The target is a STAS/SEC14 domain-containing protein from Eubacteriales.

Target sequence: MKRIKDKFESEYDDIQLAINKKSFELNYNGGTIWCEHLDGMGINDQEVIAKFKGDLSKMMRPSVSSNVIINLDETKITESISNEIVEGLVGDNKRLRKVAFVGVDKKHYSLFKKIHNYSGAIVEFFDDYEKAKEWVL

Starting minibinder: SIDLDELTTEEEAVREFRELLRRVLRRYVREEGEELGEEVEEEIEEIVEDLAYRFQDAWRRARSPEERRELVRRVFSVLLRLQ

The predicted pose of the binder on its target:
């Protein structure tokens, strides 16, 4: 007989890491996902860029998943933020497989789709974080 | 939908966190085909207490009302998607 916490482990981890606003590699349905939490940061683009750049070296380690979710829900996306994300994701030797964006307005889609043109990664957009997790695997 | 901007005090934010998490866990248990007996409810409360403590700690560490609002939106966004 399994404990609820064991069956609910993935969801428990998502809640705990959202509490800490920490980016991490998630084990999910037999695969792995790098979860980049840039959500809920309001209008402070310097703080968003600093966090992303600080996480980038960890995300790009060869042993870390090539499936990535960028959560920008409740974060105002400026040209500086979008350019830094595109540059960071395409400017490394590591080849990403899929990039899912959560909480991105449609007006930013064309810029983020350039990640596909420059790196070959498949890019998709979601309102629902759980759907993004399912799609990226 | 919950009005997250009205969760401006620790007491209100933690209470709403507990209530929403309980709903998520109860729905999860029912979808697995289990009944909400006393032992199951005790396990649910263990999970709720642990995560509520962590949420409350994060609330207290926040340096401004804006950081608290961002914490609430980020965490409740996850819970609402699991609902």
């Amino acid at each position: 007989m399994k404990r609820i916490k064991d069956k609910f482990e993935s969801e428990y981890d998502d809640i705990q890491l959202a509490i800490n606003k920490k980016s991490f590699e998630l084990n999910y349905n037999g695969g792995t996902i790098w979860c980049e939490h840039l959500d809920g940061m309001g209008i402070n683009d310097q703080e968003v860029i600093a966090k992303f750049k600080g996480d980038l070296s960890k995300m790009m380690r060869p042993s870390v998943s090539s499936n990535v979710i960028i959560n920008l829900d409740e974060t105002k996306i400026t040209e500086s933020i979008s350019n830094e994300i595109v540059e960071g994701l395409v400017g490394d030797n590591k080849r990403l497989r899929k990039v899912a964006f959560v909480g991105v307005d449609k007006k930013h889609y064309s810029l983020f789709k350039k990640i596909h043109n420059y790196s070959g990664a498949i890019v998709e957009f979601f309102d629902d974080y759980e759907k993004a997790k399912e799609w990226v695997l | 939908s919950i009005d997250l901007d009205e969760l401006t005090t620790e007491e209100e934010a933690v209470r709403e966190f507990r209530e929403l998490l309980r709903r998520v866990l109860r729905r999860y248990v029912r979808e697995e085909g289990e009944e909400l007996g006393e032992e199951v409810e005790e396990e649910i409360e263990e999970i709720v207490e642990d995560l509520a403590y962590r949420f409350q700690d994060a609330w207290r560490r926040a340096r401004s009302p804006e950081e608290r609002r961002e914490l609430v939106r980020r965490v409740f966004s996850v819970l609402l998607r699991l609902q």

All structures and outcomes here are computed predictions that have not been tested experimentally.

## Mutant 1: E34->F

Per the model, E34->F probably leaves recognition of the target intact, and the starting design stays. In a binder loop, E34 forms a salt bridge with target K7. The phenylalanine instead lies against target R3, I4 and K7, and the pose shifts. Nonpolar contact may roughly repay the lost charge pair.

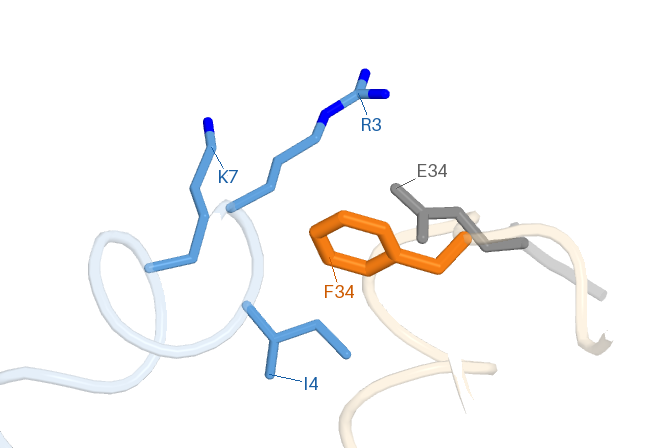
E34->F by target R3, I4 and K7, with the old binder laid onto the new pose (old side chain gray, new orange, target residues blue). In every panel, a dashed line is a polar contact in that particular model; the text goes by what most predictions agree on, which may be fewer bonds.

## Mutant 2: E43->Y

The predicted effect of E43->Y is a decrease in binding. E43, in the binder's second helix, rests against target I4. With the larger, aromatic tyrosine there, the model cannot place the binder reliably, so there are no new contacts to explain the loss.

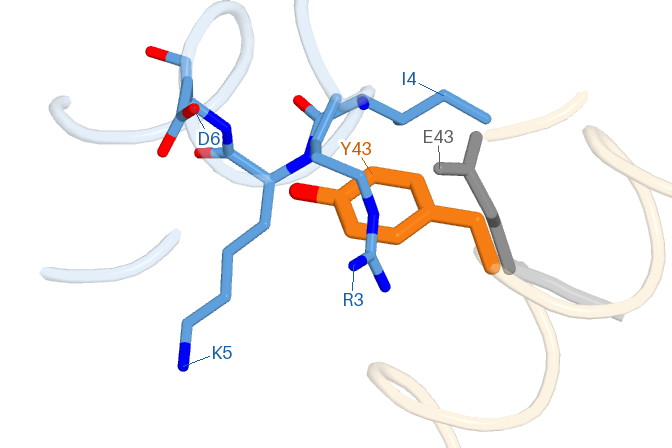
E43->Y near target R3, I4, K5 and D6, overlaid on the earlier pose.

## Mutant 3: V78->L

With V78->L, the result is a looser predicted binder than the best design so far. V78, in the third helix, sits against target D14 and I15. Leucine is also hydrophobic but reaches farther, which could crowd this spot, though the mutant's pose is too uncertain to tell.

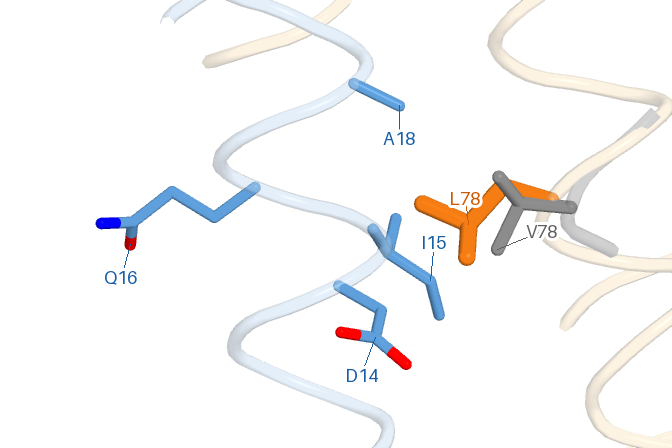
V78->L near target D14, I15, Q16 and A18, overlaid on the earlier pose.

## Mutant 4: R74->K

When R74->K is applied, contact with the target should weaken. R74, in the third helix, hydrogen-bonds to the backbone of target A18 and touches A18 and K21. The mutant has no dependable pose. Lysine keeps the charge, so arginine's reach or its broad hydrogen-bonding group may be what matters.

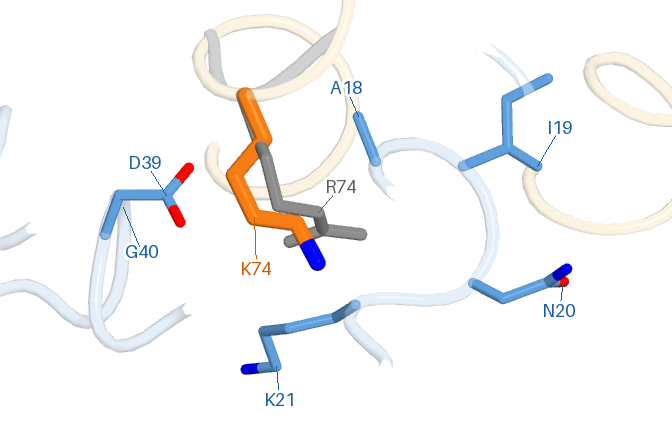
R74->K near target A18, I19, K21 and D39, overlaid on the earlier pose.

## Mutant 5: L82->Q

The binder carrying L82->Q is predicted to underperform the best design so far. L82, near the end of the third helix, lies against target E11 and I15. Polar glutamine may be a poorer partner for the isoleucine, but no trustworthy pose emerges to support that.

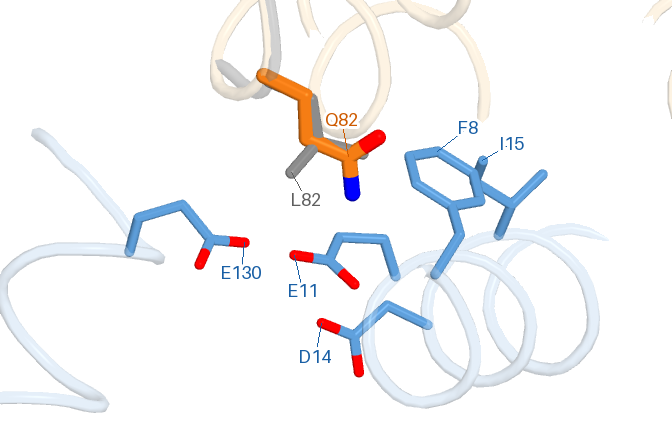
L82->Q near target F8, E11, D14 and I15, overlaid on the earlier pose.

## Mutant 6: E70->R

According to the structural model, E70->R leaves binding about the same, and it is not kept. E70, in the third helix, touches target G40. Arginine instead meets target M41 and forms a salt bridge with target E47, so a new charge pair need not bring a net gain.

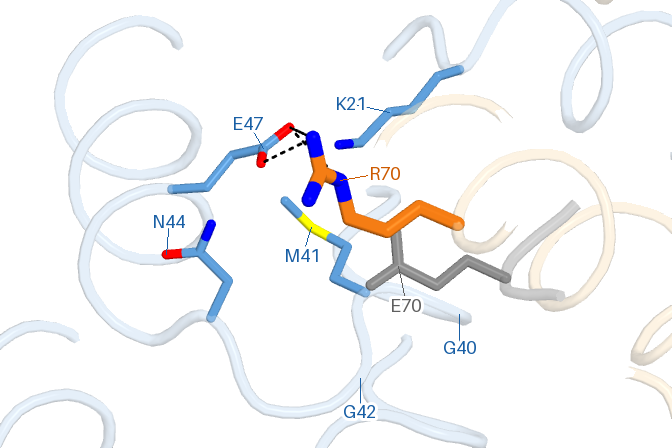
E70->R with target G40, M41 and E47.

## Mutant 7: E70->S

Per the model, E70->S probably enhances recognition of the target by a large margin, making this the best design so far. Where glutamate only touches target G40, serine hydrogen-bonds to target D39 and nestles against D39 and E74. Binder D50 also gains contact with target Y12, while binder I47 loses it.

Removing a negative charge near acidic residues could help, but arginine does that too, without benefit. The likelier explanation is that a small hydroxyl side chain lets the helix settle close to these target loops.

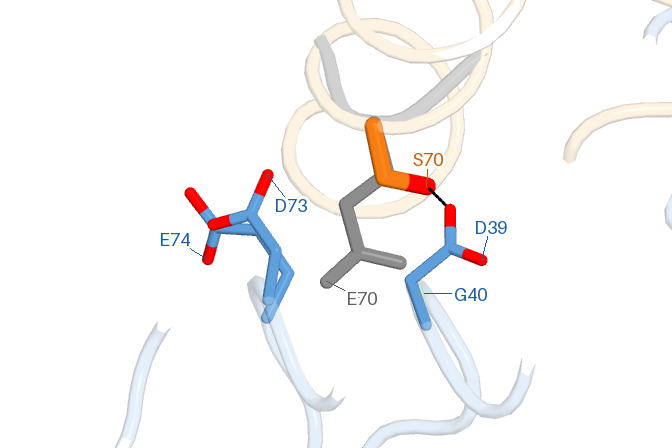
E70->S by target D39, G40, D73 and E74, with the old binder laid onto the new pose.

## Mutant 8: V75->W

The predicted change for V75->W is a large decrease in binding. V75, in the third helix, fits against target A18 and I19. The model finds no convincing placement for the mutant, plausibly because tryptophan is too bulky for a space that suits valine.

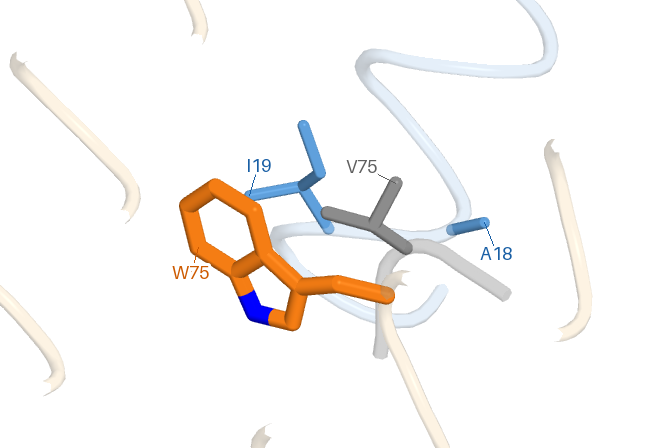
V75->W with target A18 and I19.

## Mutant 9: E43->Y

E43->Y, now on the S70 background, gives a tighter predicted binder and becomes the best design so far. The glutamate touches target I4, whereas the tyrosine lies against target K5 and F8, adding an aromatic partner for F8.

Nearby contacts rearrange. Binder Y28 trades its hydrogen bond to the target K7 backbone for one to E11. Binder V29 gains target F8 as V24 loses it, and binder I47 leaves target I4. The same substitution scores worse without S70, so its benefit may depend on the docking that serine supports.

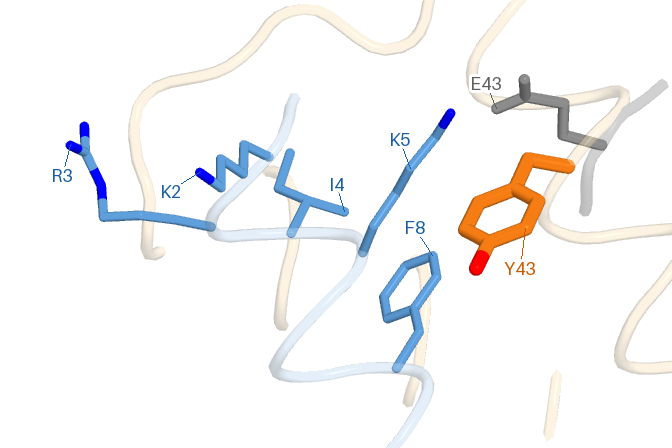
E43->Y with target I4, K5 and F8.

## Mutant 10: R73->H

With R73->H, contact with the target should weaken sharply. In the best design so far, R73 of the third helix forms salt bridges with target D73 and E74. Histidine, shorter and mostly neutral, makes no stable contact. Binder R69 picks up target D73, apparently too little to compensate, while binder S70 and R74 both fit less closely against target D39.

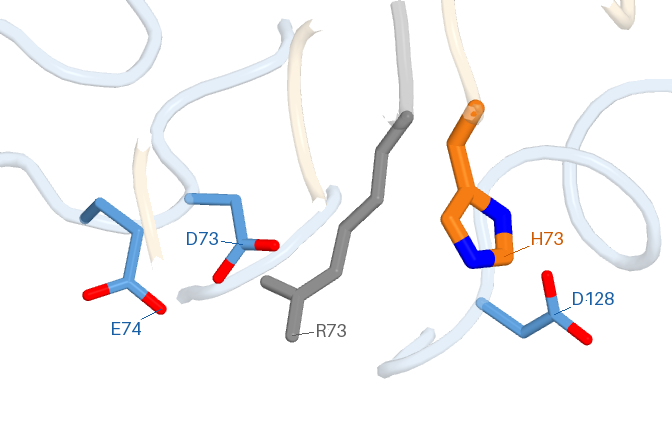
R73->H with target D73, E74 and D128.

## Mutant 11: L51->M

Carrying L51->M, the binder is expected to fall short of the best design so far. L51, in the second helix, rests against target Y12 and I15. Methionine keeps both and adds Q16, but binder L80 loses target E130. The more flexible chain may seat the binder less well, although the local contacts do not explain the loss.

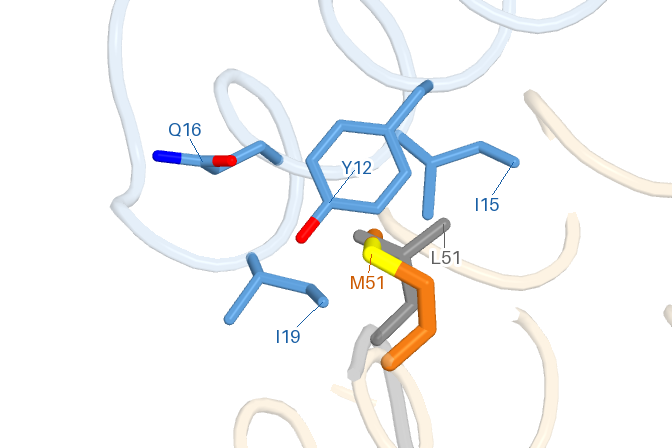
L51->M with target Y12, I15, Q16 and I19.

## Mutant 12: Y43->W

In the structural model, Y43->W greatly decreases binding. Tryptophan keeps the tyrosine's contacts with target K5 and F8 and adds M1 and I4. However, binder Y28 gives up target E11 for I4 and backbone hydrogen bonds at K7 and F8, and binder V29 loses target F8. The bigger ring seems to disturb how the first helix sits.

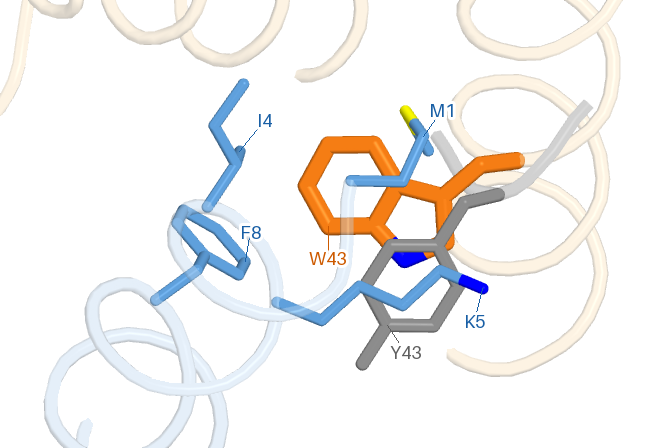
Y43->W with target M1, I4, K5 and F8.

## Mutant 13: E67->R

Per the model, E67->R probably impairs recognition of the target. E67, in the third helix, only grazes target G40, and arginine makes fuller contact there. Meanwhile, binder V29, R74 and V78 lose their close fit against target F8, D39 and A18, respectively. Pressing on G40 may nudge the binder away from more useful contacts.

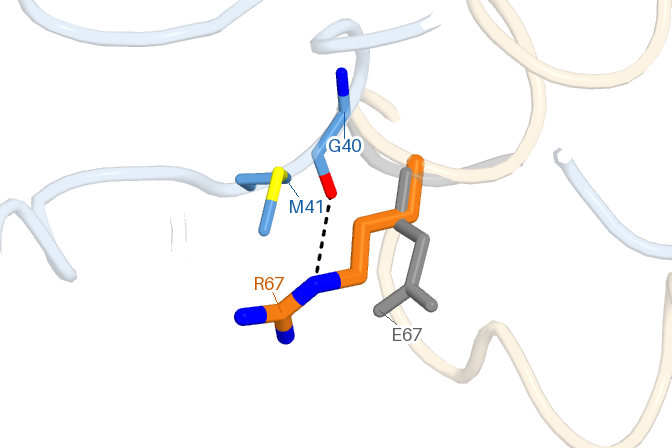
E67->R with target G40 and M41.

## Mutant 14: S70->R

The computed effect of S70->R is a steep drop in binding. In the best design so far, S70 hydrogen-bonds to target D39 and the G40 backbone and touches E74. With arginine, the pose becomes unreliable. Arginine is only about as good as the original glutamate in mutant 6, so both results suggest that serine's small size matters.

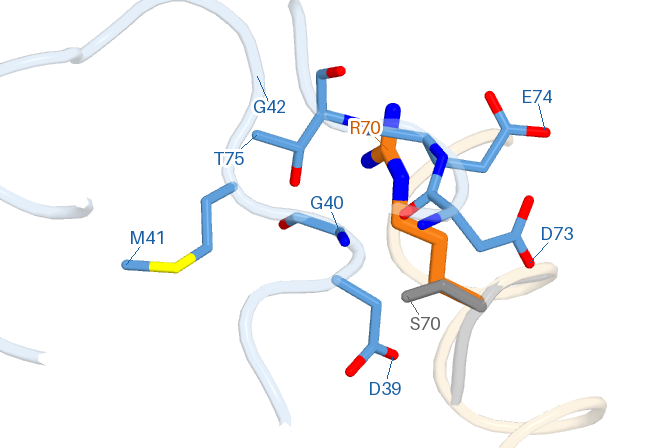
S70->R near target D39, G40, D73 and E74, overlaid on the earlier pose.

## Mutant 15: R74->V

R74->V yields a much looser predicted binder than the best design so far. Binder R74 now forms a salt bridge with target D39 and touches H37, besides its contacts with A18 and K21. Valine can supply neither that bridge nor the hydrogen bond to the A18 backbone, and the docking is uncertain. Together with the lysine result, this points to a need for arginine itself.

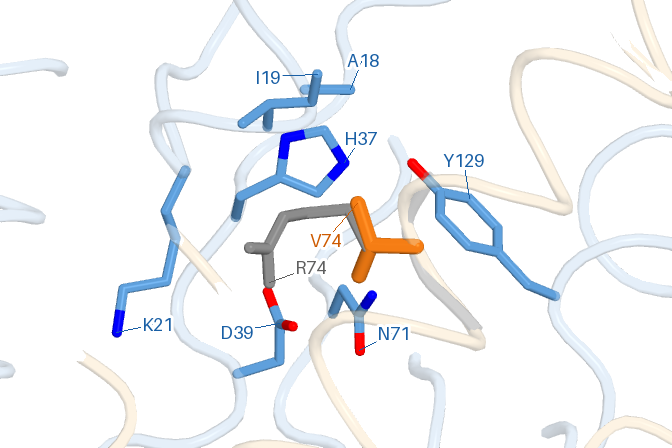
R74->V near target A18, K21, H37 and D39, overlaid on the earlier pose.

## Mutant 16: S77->E

Once S77->E is made, binding should weaken. S77, in the third helix, touches target Y129 and hydrogen-bonds to E130 and K133. Glutamate keeps contact with all three but brings a negative charge close to target D128 and E130, making repulsion a likely cause. Binder R74 also loses its close fit against target D39.

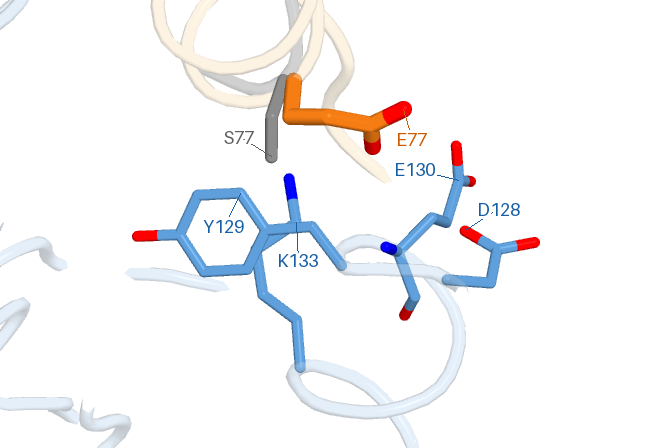
S77->E with target D128, Y129, E130 and K133.

## Mutant 17: E67->H

The E67->H binder is predicted to do far worse than the best design so far. Where glutamate just brushes target G40, histidine sits against it and hydrogen-bonds to its backbone. Binder V78 loses target A18, however, and binder L80 loses target E130. As with arginine, closer contact at G40 seems to cost contacts farther along the helix.

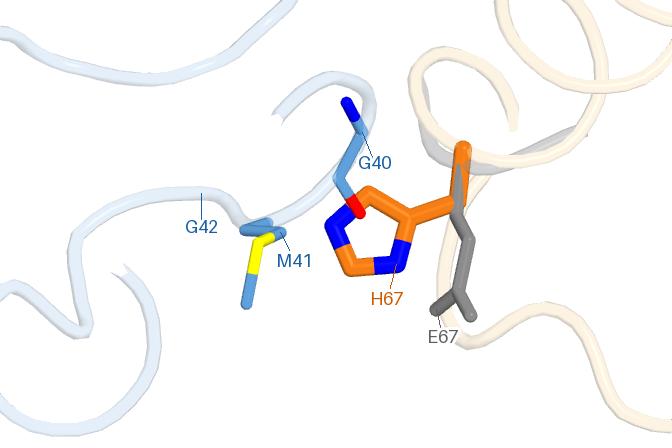
E67->H with target G40, M41 and G42.

## Mutant 18: L25->F

According to the model, L25->F leaves binding essentially unaffected, and it is not carried forward. L25, in the first helix, lies against target F8. Phenylalanine keeps that contact and also reaches target E11, suggesting room for a larger hydrophobic group but little reward for it.

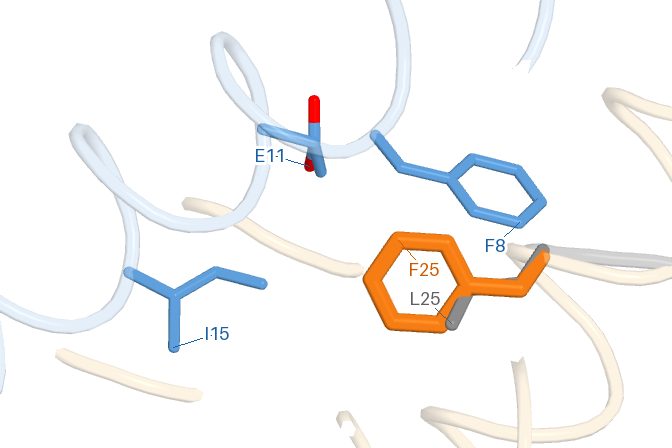
L25->F with target F8, E11 and I15.

## Mutant 19: R73->K

Per the model, R73->K probably impairs recognition of the target severely. Arginine bridges both target D73 and E74, while lysine holds only D73. Binder S70 also loses its hydrogen bond to the target G40 backbone, and binder R74 and V29 loosen at target D39 and F8. Since histidine also fares badly, arginine's ability to engage both acids appears important.

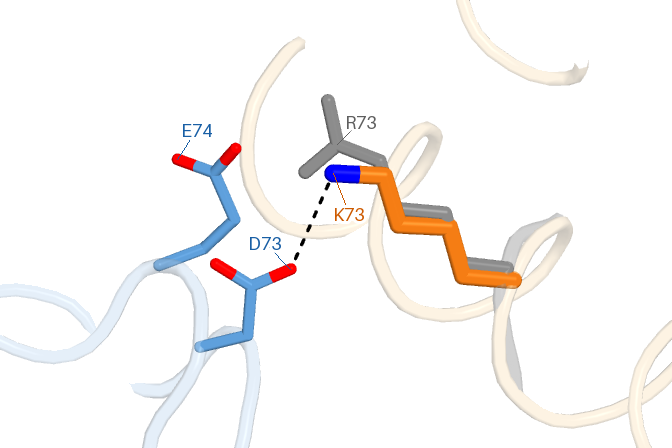
R73->K with target D73 and E74.

## What the predictions favor

The best design overall is mutant 9, carrying E43->Y/E70->S. It has a confidently modelled interface and is predicted to bind far better than the start.

Final sequence: SIDLDELTTEEEAVREFRELLRRVLRRYVREEGEELGEEVEEYIEEIVEDLAYRFQDAWRRARSPEERRSLVRRVFSVLLRLQ

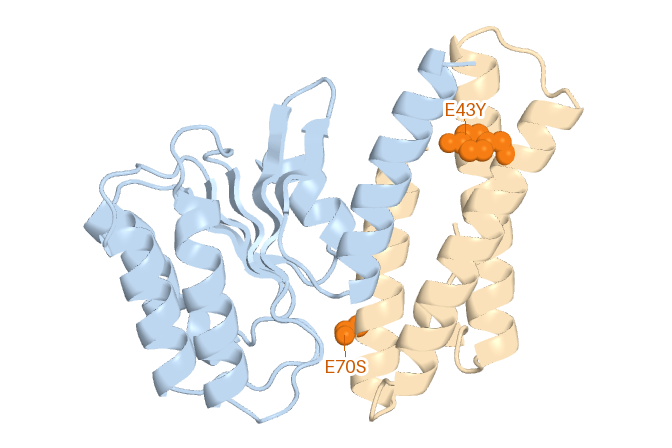
The final complex, with the target pale blue, the binder pale orange and the side chains that differ from the start as orange spheres.

Along the target's N-terminal stretch, the predictions favor well-fitted hydrophobic side chains. Target F8 is surrounded by binder L25, Y28, V29, Y43, I44 and I47. Position 43 does best with tyrosine, provided S70 is present, and position 25 accepts leucine or phenylalanine. Around target I15, A18 and I19, the binder's L51, V75 and V78 all beat the longer or bulkier replacements tried, and L82 beats glutamine.

At the target's acidic loops, the model prefers specific polar partners: a small serine at binder position 70 for D39 and G40, arginine at 73 for D73 and E74, and arginine at 74 for D39 and the A18 backbone. Serine at binder position 77 suits target E130 and K133.

The predictions argue against lysine as a stand-in for either arginine, tryptophan at 43 or 75, a negative charge at 77, and side chains at 67 that press on target G40. Extra contacts at one position tend not to pay when the binder loses its fit elsewhere.